Researcher: The target is the manganese transport regulator from Ruminiclostridium cellobioparum.

Target sequence: MLSNSKIKYLICVYKLSNGGGPVKSVDIANTLSVTKYSVFKMLKYFAEIGLIEKQHYGQVHLTPEGIRKANSLYTEYVILYTFFTKYLNVSAEVAEDDAIACIGVLSSQSIDRISNHIFN

Starting minibinder: MGNMRKVLKKVLKKIKDEEVRRQITIFFNHQIYAWKHGILTDEQIKKTVRAVLFFVGGFTKEETEEFVAQM

In silico complex, binder last:
């Protein structure tokens, strides 16, 4: 199971890649307000588990497995974030943190049931 | 599924919020890429598109299903 930090990073890479394109490590660092060293360590980890491939000059791209995982996490994130903000009136900052935390502890089945309950 | 870019254009015509438009565009680009490369199945893409159009786009259930049917 990915930690909250790992989930936050992978969603960031997903959004920056804009449909499978390369992502610069500096853009990840700027988006998340973290050091380049923190980004380097996280990208090394994602490469080790097969979610990204490193390209030359500080760029990475998501592998097919990386895309599958990131797509799932992003979908769960938007379901939970909207549930917290629009249906429970939680502030945007709290909802972002809580959505990421819930992805880390809730089963995908439970999140799907939340989605279906609201959608229907 | 070959119509996802056409559907994206129709979706964007109904969204005024620039950040929502940007988010949905990035999301559709990912679905199109994944579809072209066989990374996600048609059903996985439809499930995700339903969620994003409803929860991010603010469309009704009926509007969402109409867009998905056109993909």
């Amino acid at each position: 199971m990915l930690s909250n930090s790992k989930i936050k990073y992978l969603i960031c890479v997903y959004k920056l890649s804009n449909g499978g394109g390369p992502v610069k490590s500096v853009d990840i660092a700027n988006t998340l307000s973290v050091t380049k060293y923190s980004v380097f360590k996280m990208l090394k980890y994602f490469a080790e588990i097969g979610l990204i491939e490193k390209q030359h000059y500080g760029q990475v791209h998501l592998t097919p497995e990386g895309i599958r995982k990131a797509n799932s996490l992003y979908t769960e994130y938007v379901i939970l974030y909207t549930f917290f903000t629009k249906y429970l009136n939680v502030s945007a900052e709290v909802a972002e943190d809580d959505a990421i935390a819930c992805i880390g502890v809730l089963s995908s089945q439970s999140i799907d049931r939340i989605s279906n309950h609201i959608f229907n | 599924m070959g119509n996802m870019r056409k559907v994206l254009k129709k979706v964007l015509k109904k969204i005024k919020d620039e950040e929502v438009r940007r988010q949905i565009t990035i999301f559709f680009n990912h679905q199109i890429y994944a579809w072209k490369h066989g990374i996600l199945t048609d059903e996985q893409i439809k499930k995700t598109v339903r969620a994003v159009l409803f929860f991010v786009g603010g469309f009704t259930k009926e509007e969402t299903e109409e867009f998905v049917a056109q993909m």

Modeller: All structures and outcomes here are computed predictions, unverified by measurement.

Researcher: Summarise the predicted binding consequence of p.Lys47Arg in the binder.

Modeller: Unaltered binding is predicted. Lys47, in helix 3, forms a salt bridge with the target's Asp112, while arginine finds no lasting partner. The bridge seems dispensable, and the starting design remains the incumbent.

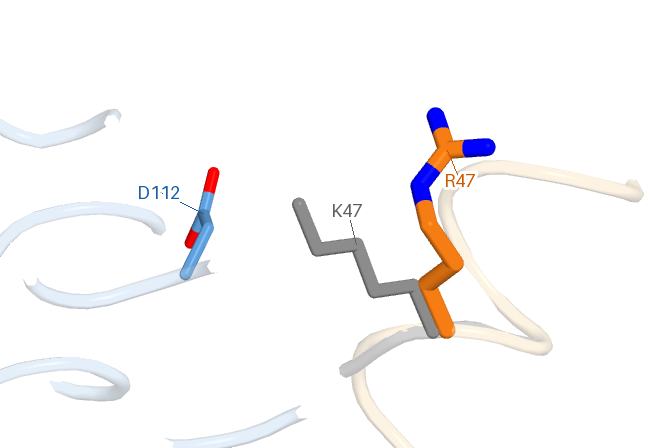
p.Lys47Arg beside the target's Asp112, with the old side chain gray, the new one orange and target residues blue. Dashes in these pictures mark polar contacts in a single prediction; a bond that most other predictions lack is treated as absent in the text.

Researcher: Might p.Ile39Thr make it a weaker binder?

Modeller: Yes, weaker in the model. Both side chains at this loop position lie against the target's Pro64, Ile67 and Arg68, but the backbone hydrogen bond to Arg68 disappears. That loss, or threonine's polarity, may outweigh a new backbone bond from the binder's Phe55 to the target's Lys86.

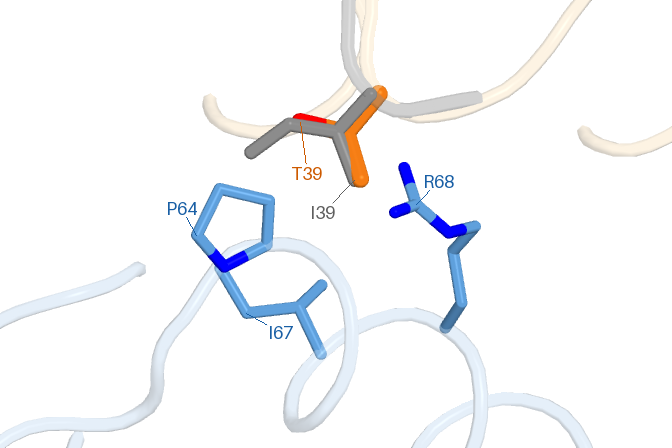
p.Ile39Thr with the target's Pro64, Ile67 and Arg68.

Researcher: Is p.Thr64Val predicted to bind more strongly?

Modeller: No, it appears comparable. Either residue in helix 4 rests against the target's Phe119, so the hydroxyl seems unnecessary. The binder's Gln23 also loses its hydrogen bond to the target's Tyr74, without evident cost.

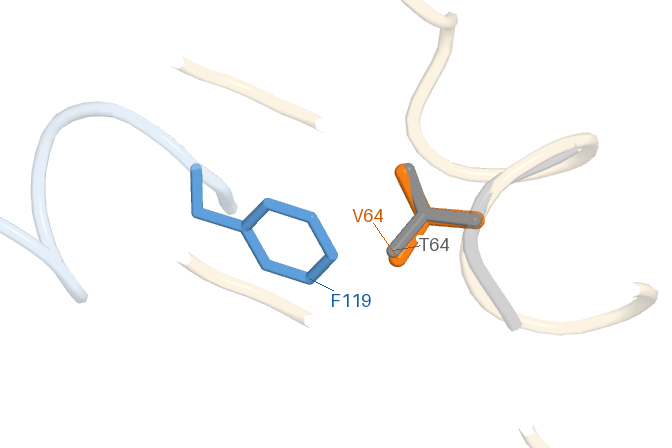
p.Thr64Val with the target's Phe119.

Researcher: Is binding impaired by p.His30Gln?

Modeller: No, it's predicted to be preserved. His30, in helix 2, hydrogen-bonds to the target's Ser17 and the backbone of Tyr14 and Gly19. Glutamine lets go of Gly19 but keeps the other bonds, which apparently suffices.

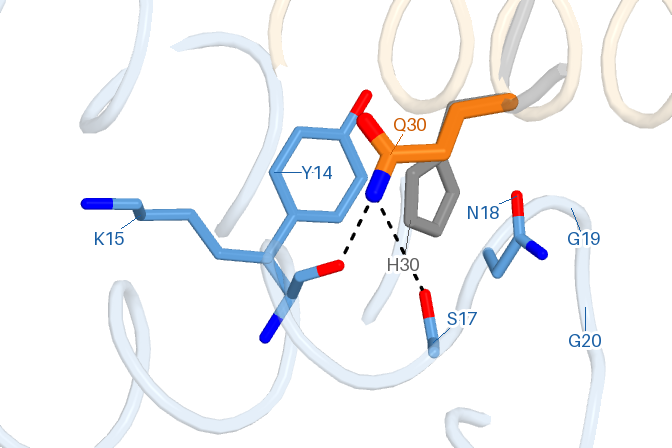
p.His30Gln with the target's Tyr14, Ser17, Asn18 and Gly19.

Researcher: Summarise what p.Thr48Ser does to binding.

Modeller: Enhanced binding is predicted, making this the new incumbent. Serine keeps the hydrogen bond from helix 3 to the target's Asn71 but gives up contact with Thr75, while the binder's Glu65 reaches the target's Phe119. The local contacts don't explain the gain; perhaps an unbranched side chain sits more easily in this helix.

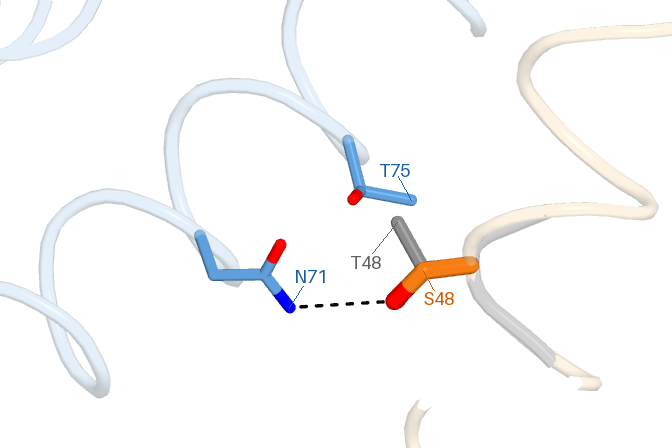
p.Thr48Ser with the target's Asn71 and Thr75.

Researcher: Could you tell me whether p.His30Ser weakens binding?

Modeller: Not weaker, just equivalent in the prediction. Serine has fewer contacts than histidine, but still touches the target's Tyr14 and hydrogen-bonds to the Gly19 backbone. A small polar residue seems enough.

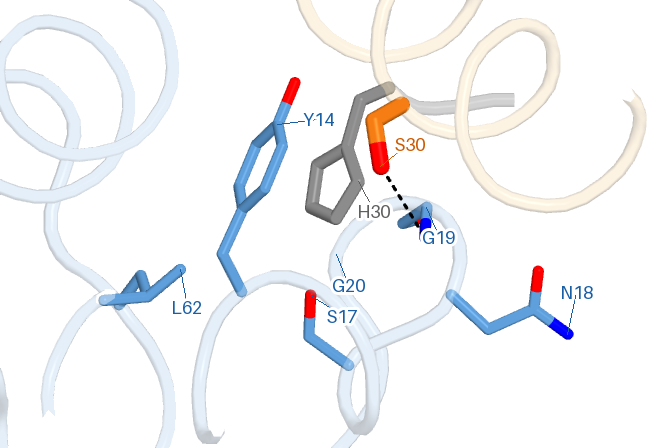
p.His30Ser with the target's Tyr14, Ser17, Asn18 and Gly19.

Researcher: Is p.Glu19Ser expected to bind more strongly?

Modeller: No, it appears comparable. Neither residue at this helix 2 position engages the target consistently, so there is little to gain or lose.

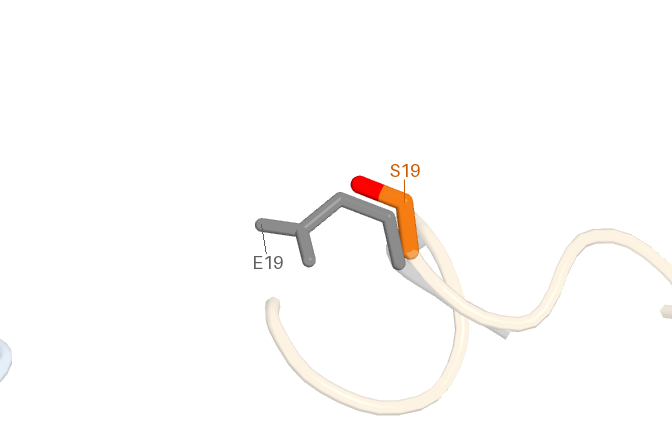
p.Glu19Ser, with no target residue near enough to draw.

Researcher: Does p.Val52Tyr impair binding?

Modeller: Yes, the model says it's impaired. Val52, in helix 3, only grazes the target's Tyr74 and Val78, whereas tyrosine presses against both and Thr75. Despite the extra contact, the large ring may crowd the meeting helices.

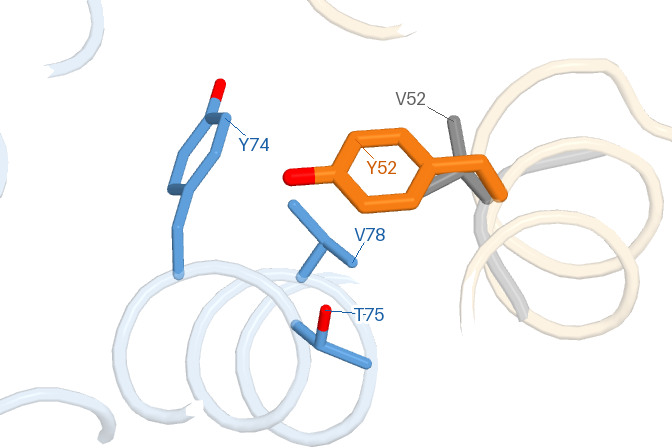
p.Val52Tyr with the target's Tyr74, Thr75 and Val78.

Researcher: Sum up the effect of p.Ile26Thr.

Modeller: Predicted binding is unaltered. Ile26, in helix 2, leans on the target's Lys15 and Asn18; threonine only skims them and Tyr14. The binder's His30 gains contact with the target's Ser17. A smaller, neutral residue seems acceptable here.

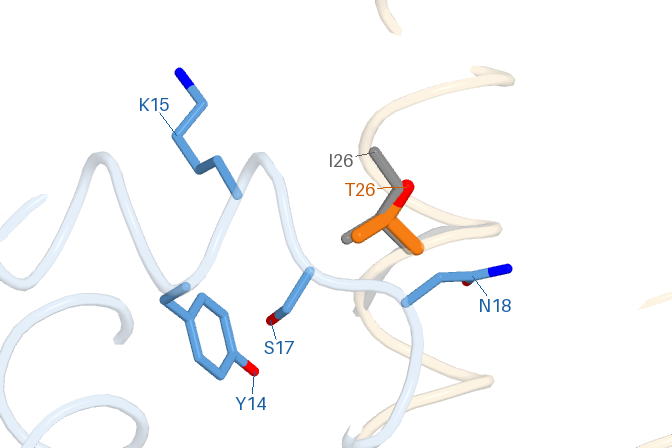
p.Ile26Thr with the target's Tyr14, Lys15 and Asn18.

Researcher: I wonder whether p.Lys61Arg makes a weaker binder.

Modeller: No, an equivalent one is predicted. Arginine preserves this helix 4 contact with the target's Phe119 but drops lysine's hydrogen bond to Asn120, which therefore seems to contribute little.

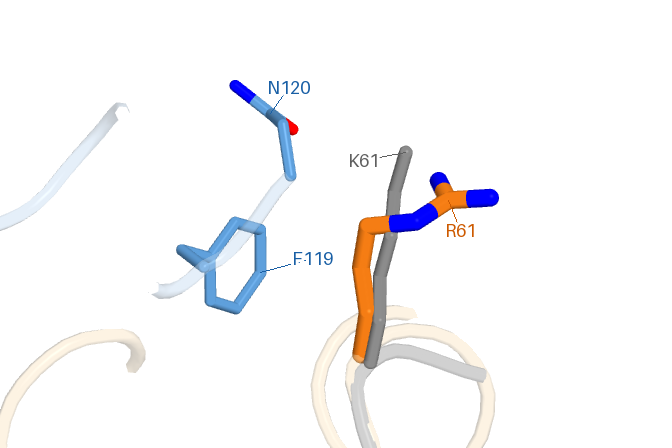
p.Lys61Arg with the target's Phe119 and Asn120.

Researcher: Is p.Leu40Ile predicted to bind more tightly?

Modeller: No, it appears to bind more weakly. Leu40, in the loop before helix 3, nestles against the target's Arg68 and Asn71, which isoleucine scarcely reaches. The two are equal in size, so branching nearer the backbone probably spoils the fit.

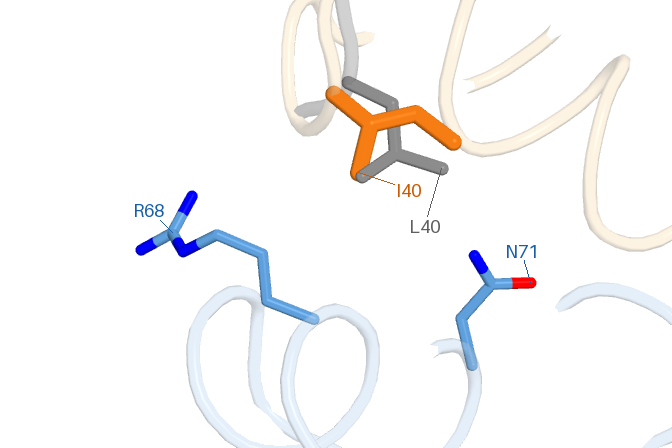
p.Leu40Ile with the target's Arg68 and Asn71.

Researcher: Is binding impaired by p.Ile39Ala?

Modeller: Yes, it's predicted to be impaired. Alanine keeps the backbone hydrogen bond to the target's Arg68 and still meets Pro64, but no longer covers Ile67 and Arg68. Taken with the threonine result, this suggests the loop needs isoleucine's hydrophobic bulk.

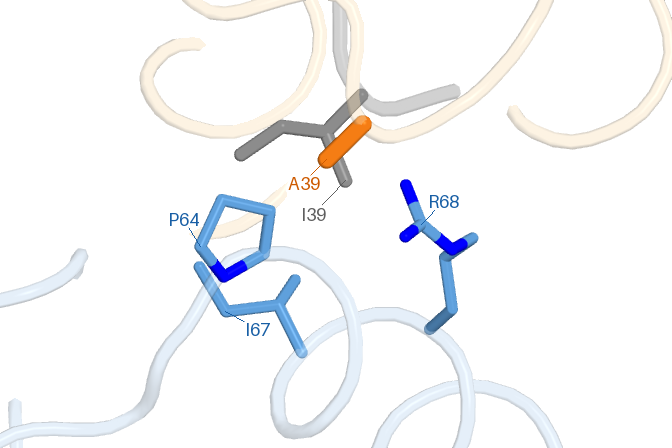
p.Ile39Ala with the target's Pro64, Ile67 and Arg68.

Researcher: Summarise the consequence of p.Gln23Met.

Modeller: Enhanced binding is predicted, so this joins p.Thr48Ser in the incumbent. Gln23, in helix 2, was only brushing the target's Tyr74. Methionine lies against Val78 and Tyr81, with a backbone hydrogen bond to Tyr74; its flexible, nonpolar chain probably suits that hydrophobic patch.

The binder's neighbouring residues shift too. Glu19 now touches and hydrogen-bonds to the target's Tyr81, and Ile26 trades the target's Asn18 for Tyr14. Phe27 leaves the target's Tyr74, and His30 loses its bond to the target's Ser17.

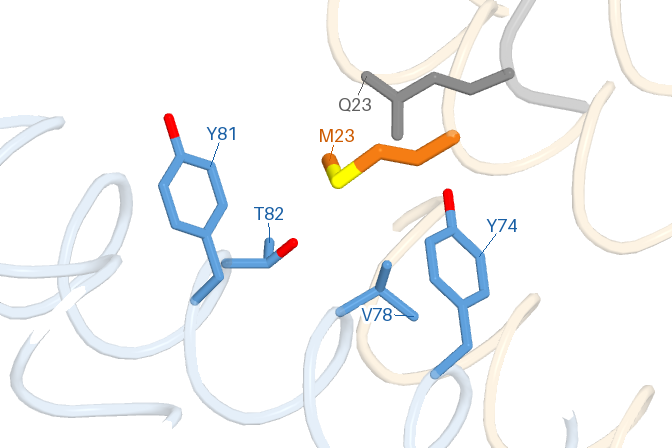
p.Gln23Met with the target's Tyr74, Val78 and Tyr81.

Researcher: Would p.Asp17Gln make it a weaker binder?

Modeller: Not weaker, just equivalent in the model. Asp17, in the loop before helix 2, forms a salt bridge with the target's Lys86. Neutral glutamine holds no contact, so that charge pairing appears optional.

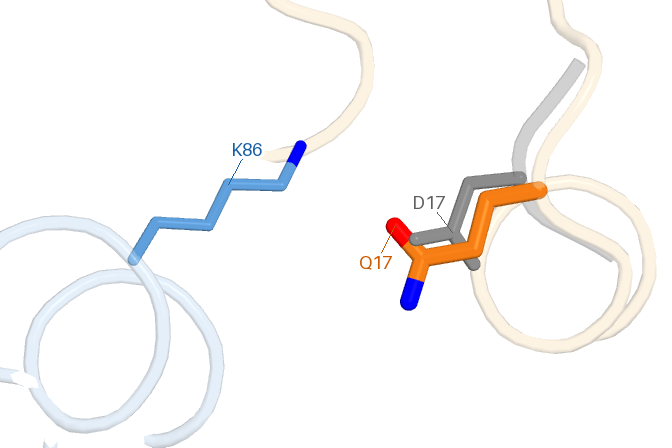
p.Asp17Gln with the target's Lys86.

Researcher: Is p.Ile26Arg predicted to bind more strongly?

Modeller: No, it appears to bind far more weakly. Isoleucine now sits against the target's Tyr14, Lys15 and Tyr74, whereas arginine offers only a hydrogen bond to the Lys15 backbone. The binder's Glu19 and Met23 also lose their bonds to the target's Tyr81 and Tyr74, and gains elsewhere on helix 2 don't compensate. Since threonine was tolerated earlier, the trouble is probably arginine's length, or its positive charge beside the target's lysine.

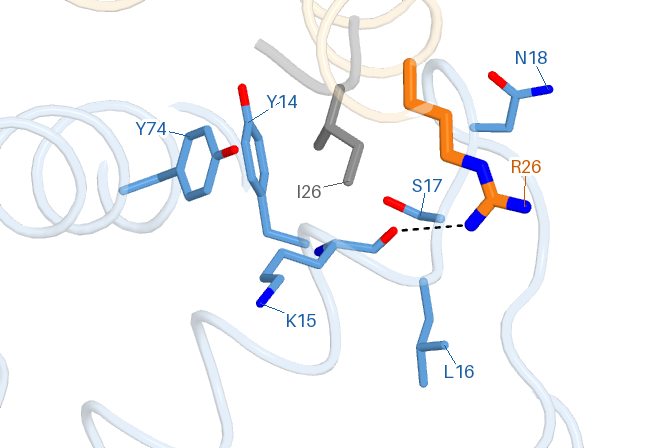
p.Ile26Arg with the target's Tyr14, Lys15 and Tyr74.

Researcher: Does p.Asp17Pro impair binding?

Modeller: No, predicted binding is preserved. The salt bridge to the target's Lys86 again goes without penalty, and the loop seems to accommodate proline's rigid backbone.

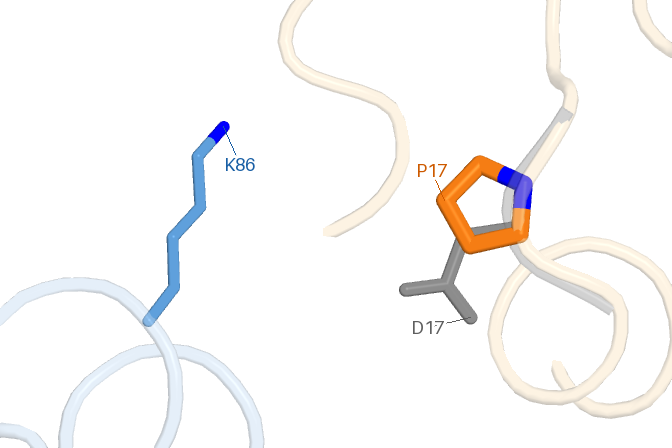
p.Asp17Pro with the target's Lys86.

Researcher: Summarise the binding consequence of p.His30Leu.

Modeller: Greatly reduced binding is predicted. Leucine still touches the target's Tyr14 and Gly19, but cannot hydrogen-bond to their backbone as histidine does. The binder's Glu19 and Met23 again lose their bonds, despite new contacts elsewhere on helix 2. Glutamine and serine each kept a bond to this backbone, so a polar partner is probably what it requires.

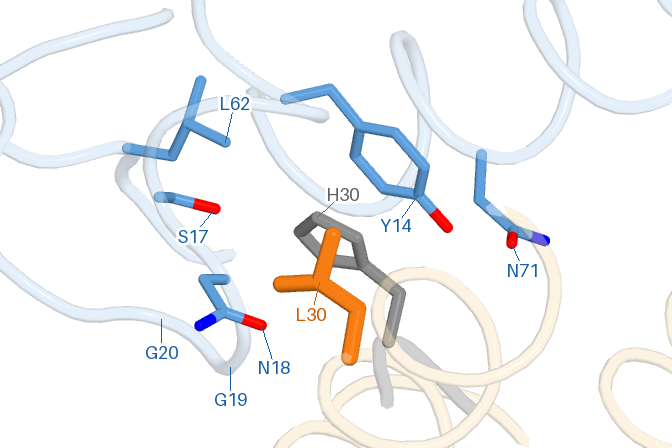
p.His30Leu with the target's Tyr14, Asn18 and Gly19.

Researcher: Might you tell me if p.Ser48Phe weakens binding?

Modeller: Not weaker, but equivalent in the prediction. In the incumbent, Ser48 makes only glancing contact with the target's Thr75, while phenylalanine settles against Ser72 and Thr75. There seems to be room for a ring, so small size alone is unlikely to explain serine's advantage over threonine.

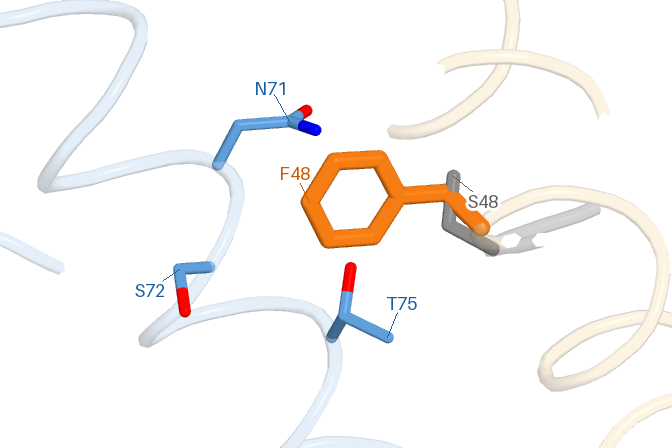
p.Ser48Phe with the target's Asn71, Ser72 and Thr75.

Researcher: Which design comes out best overall?

Modeller: The one carrying p.Gln23Met + p.Thr48Ser. It is predicted to bind far better than the start, with a confidently modelled interface.

Final sequence: MGNMRKVLKKVLKKIKDEEVRRMITIFFNHQIYAWKHGILTDEQIKKSVRAVLFFVGGFTKEETEEFVAQM

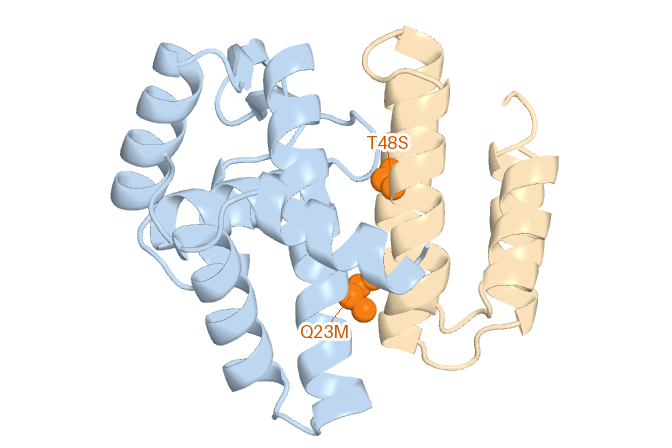
The final complex, with the target pale blue, the binder pale orange and the side chains that differ from the start as orange spheres.

Researcher: What does this target want from a binder?

Modeller: The predictions favor well-fitted hydrophobic contacts and a polar anchor. On binder helix 2, they favor methionine at 23 against the target's Val78 and Tyr81, a compact neutral residue at 26, and a hydrogen-bonding side chain at 30 for the target's backbone around Tyr14 and Gly19. In the following loop, they favor Ile39 and Leu40 over the target's surface from Pro64 to Asn71. At binder position 48, serine fares better than threonine, and phenylalanine matches serine.

The binder's Phe54, Phe55 and Val56 cover the target's hydrophobic Val78, Ile79, Ile118 and Phe119, though no replacement tests them. The salt bridges from binder positions 17 and 47 look dispensable, and conservative changes at 61 and 64 are tolerated.

The predictions disfavor arginine at binder position 26, leucine at 30, smaller or polar residues at 39, isoleucine at 40 and tyrosine at 52. Added contact alone does not guarantee better predicted binding.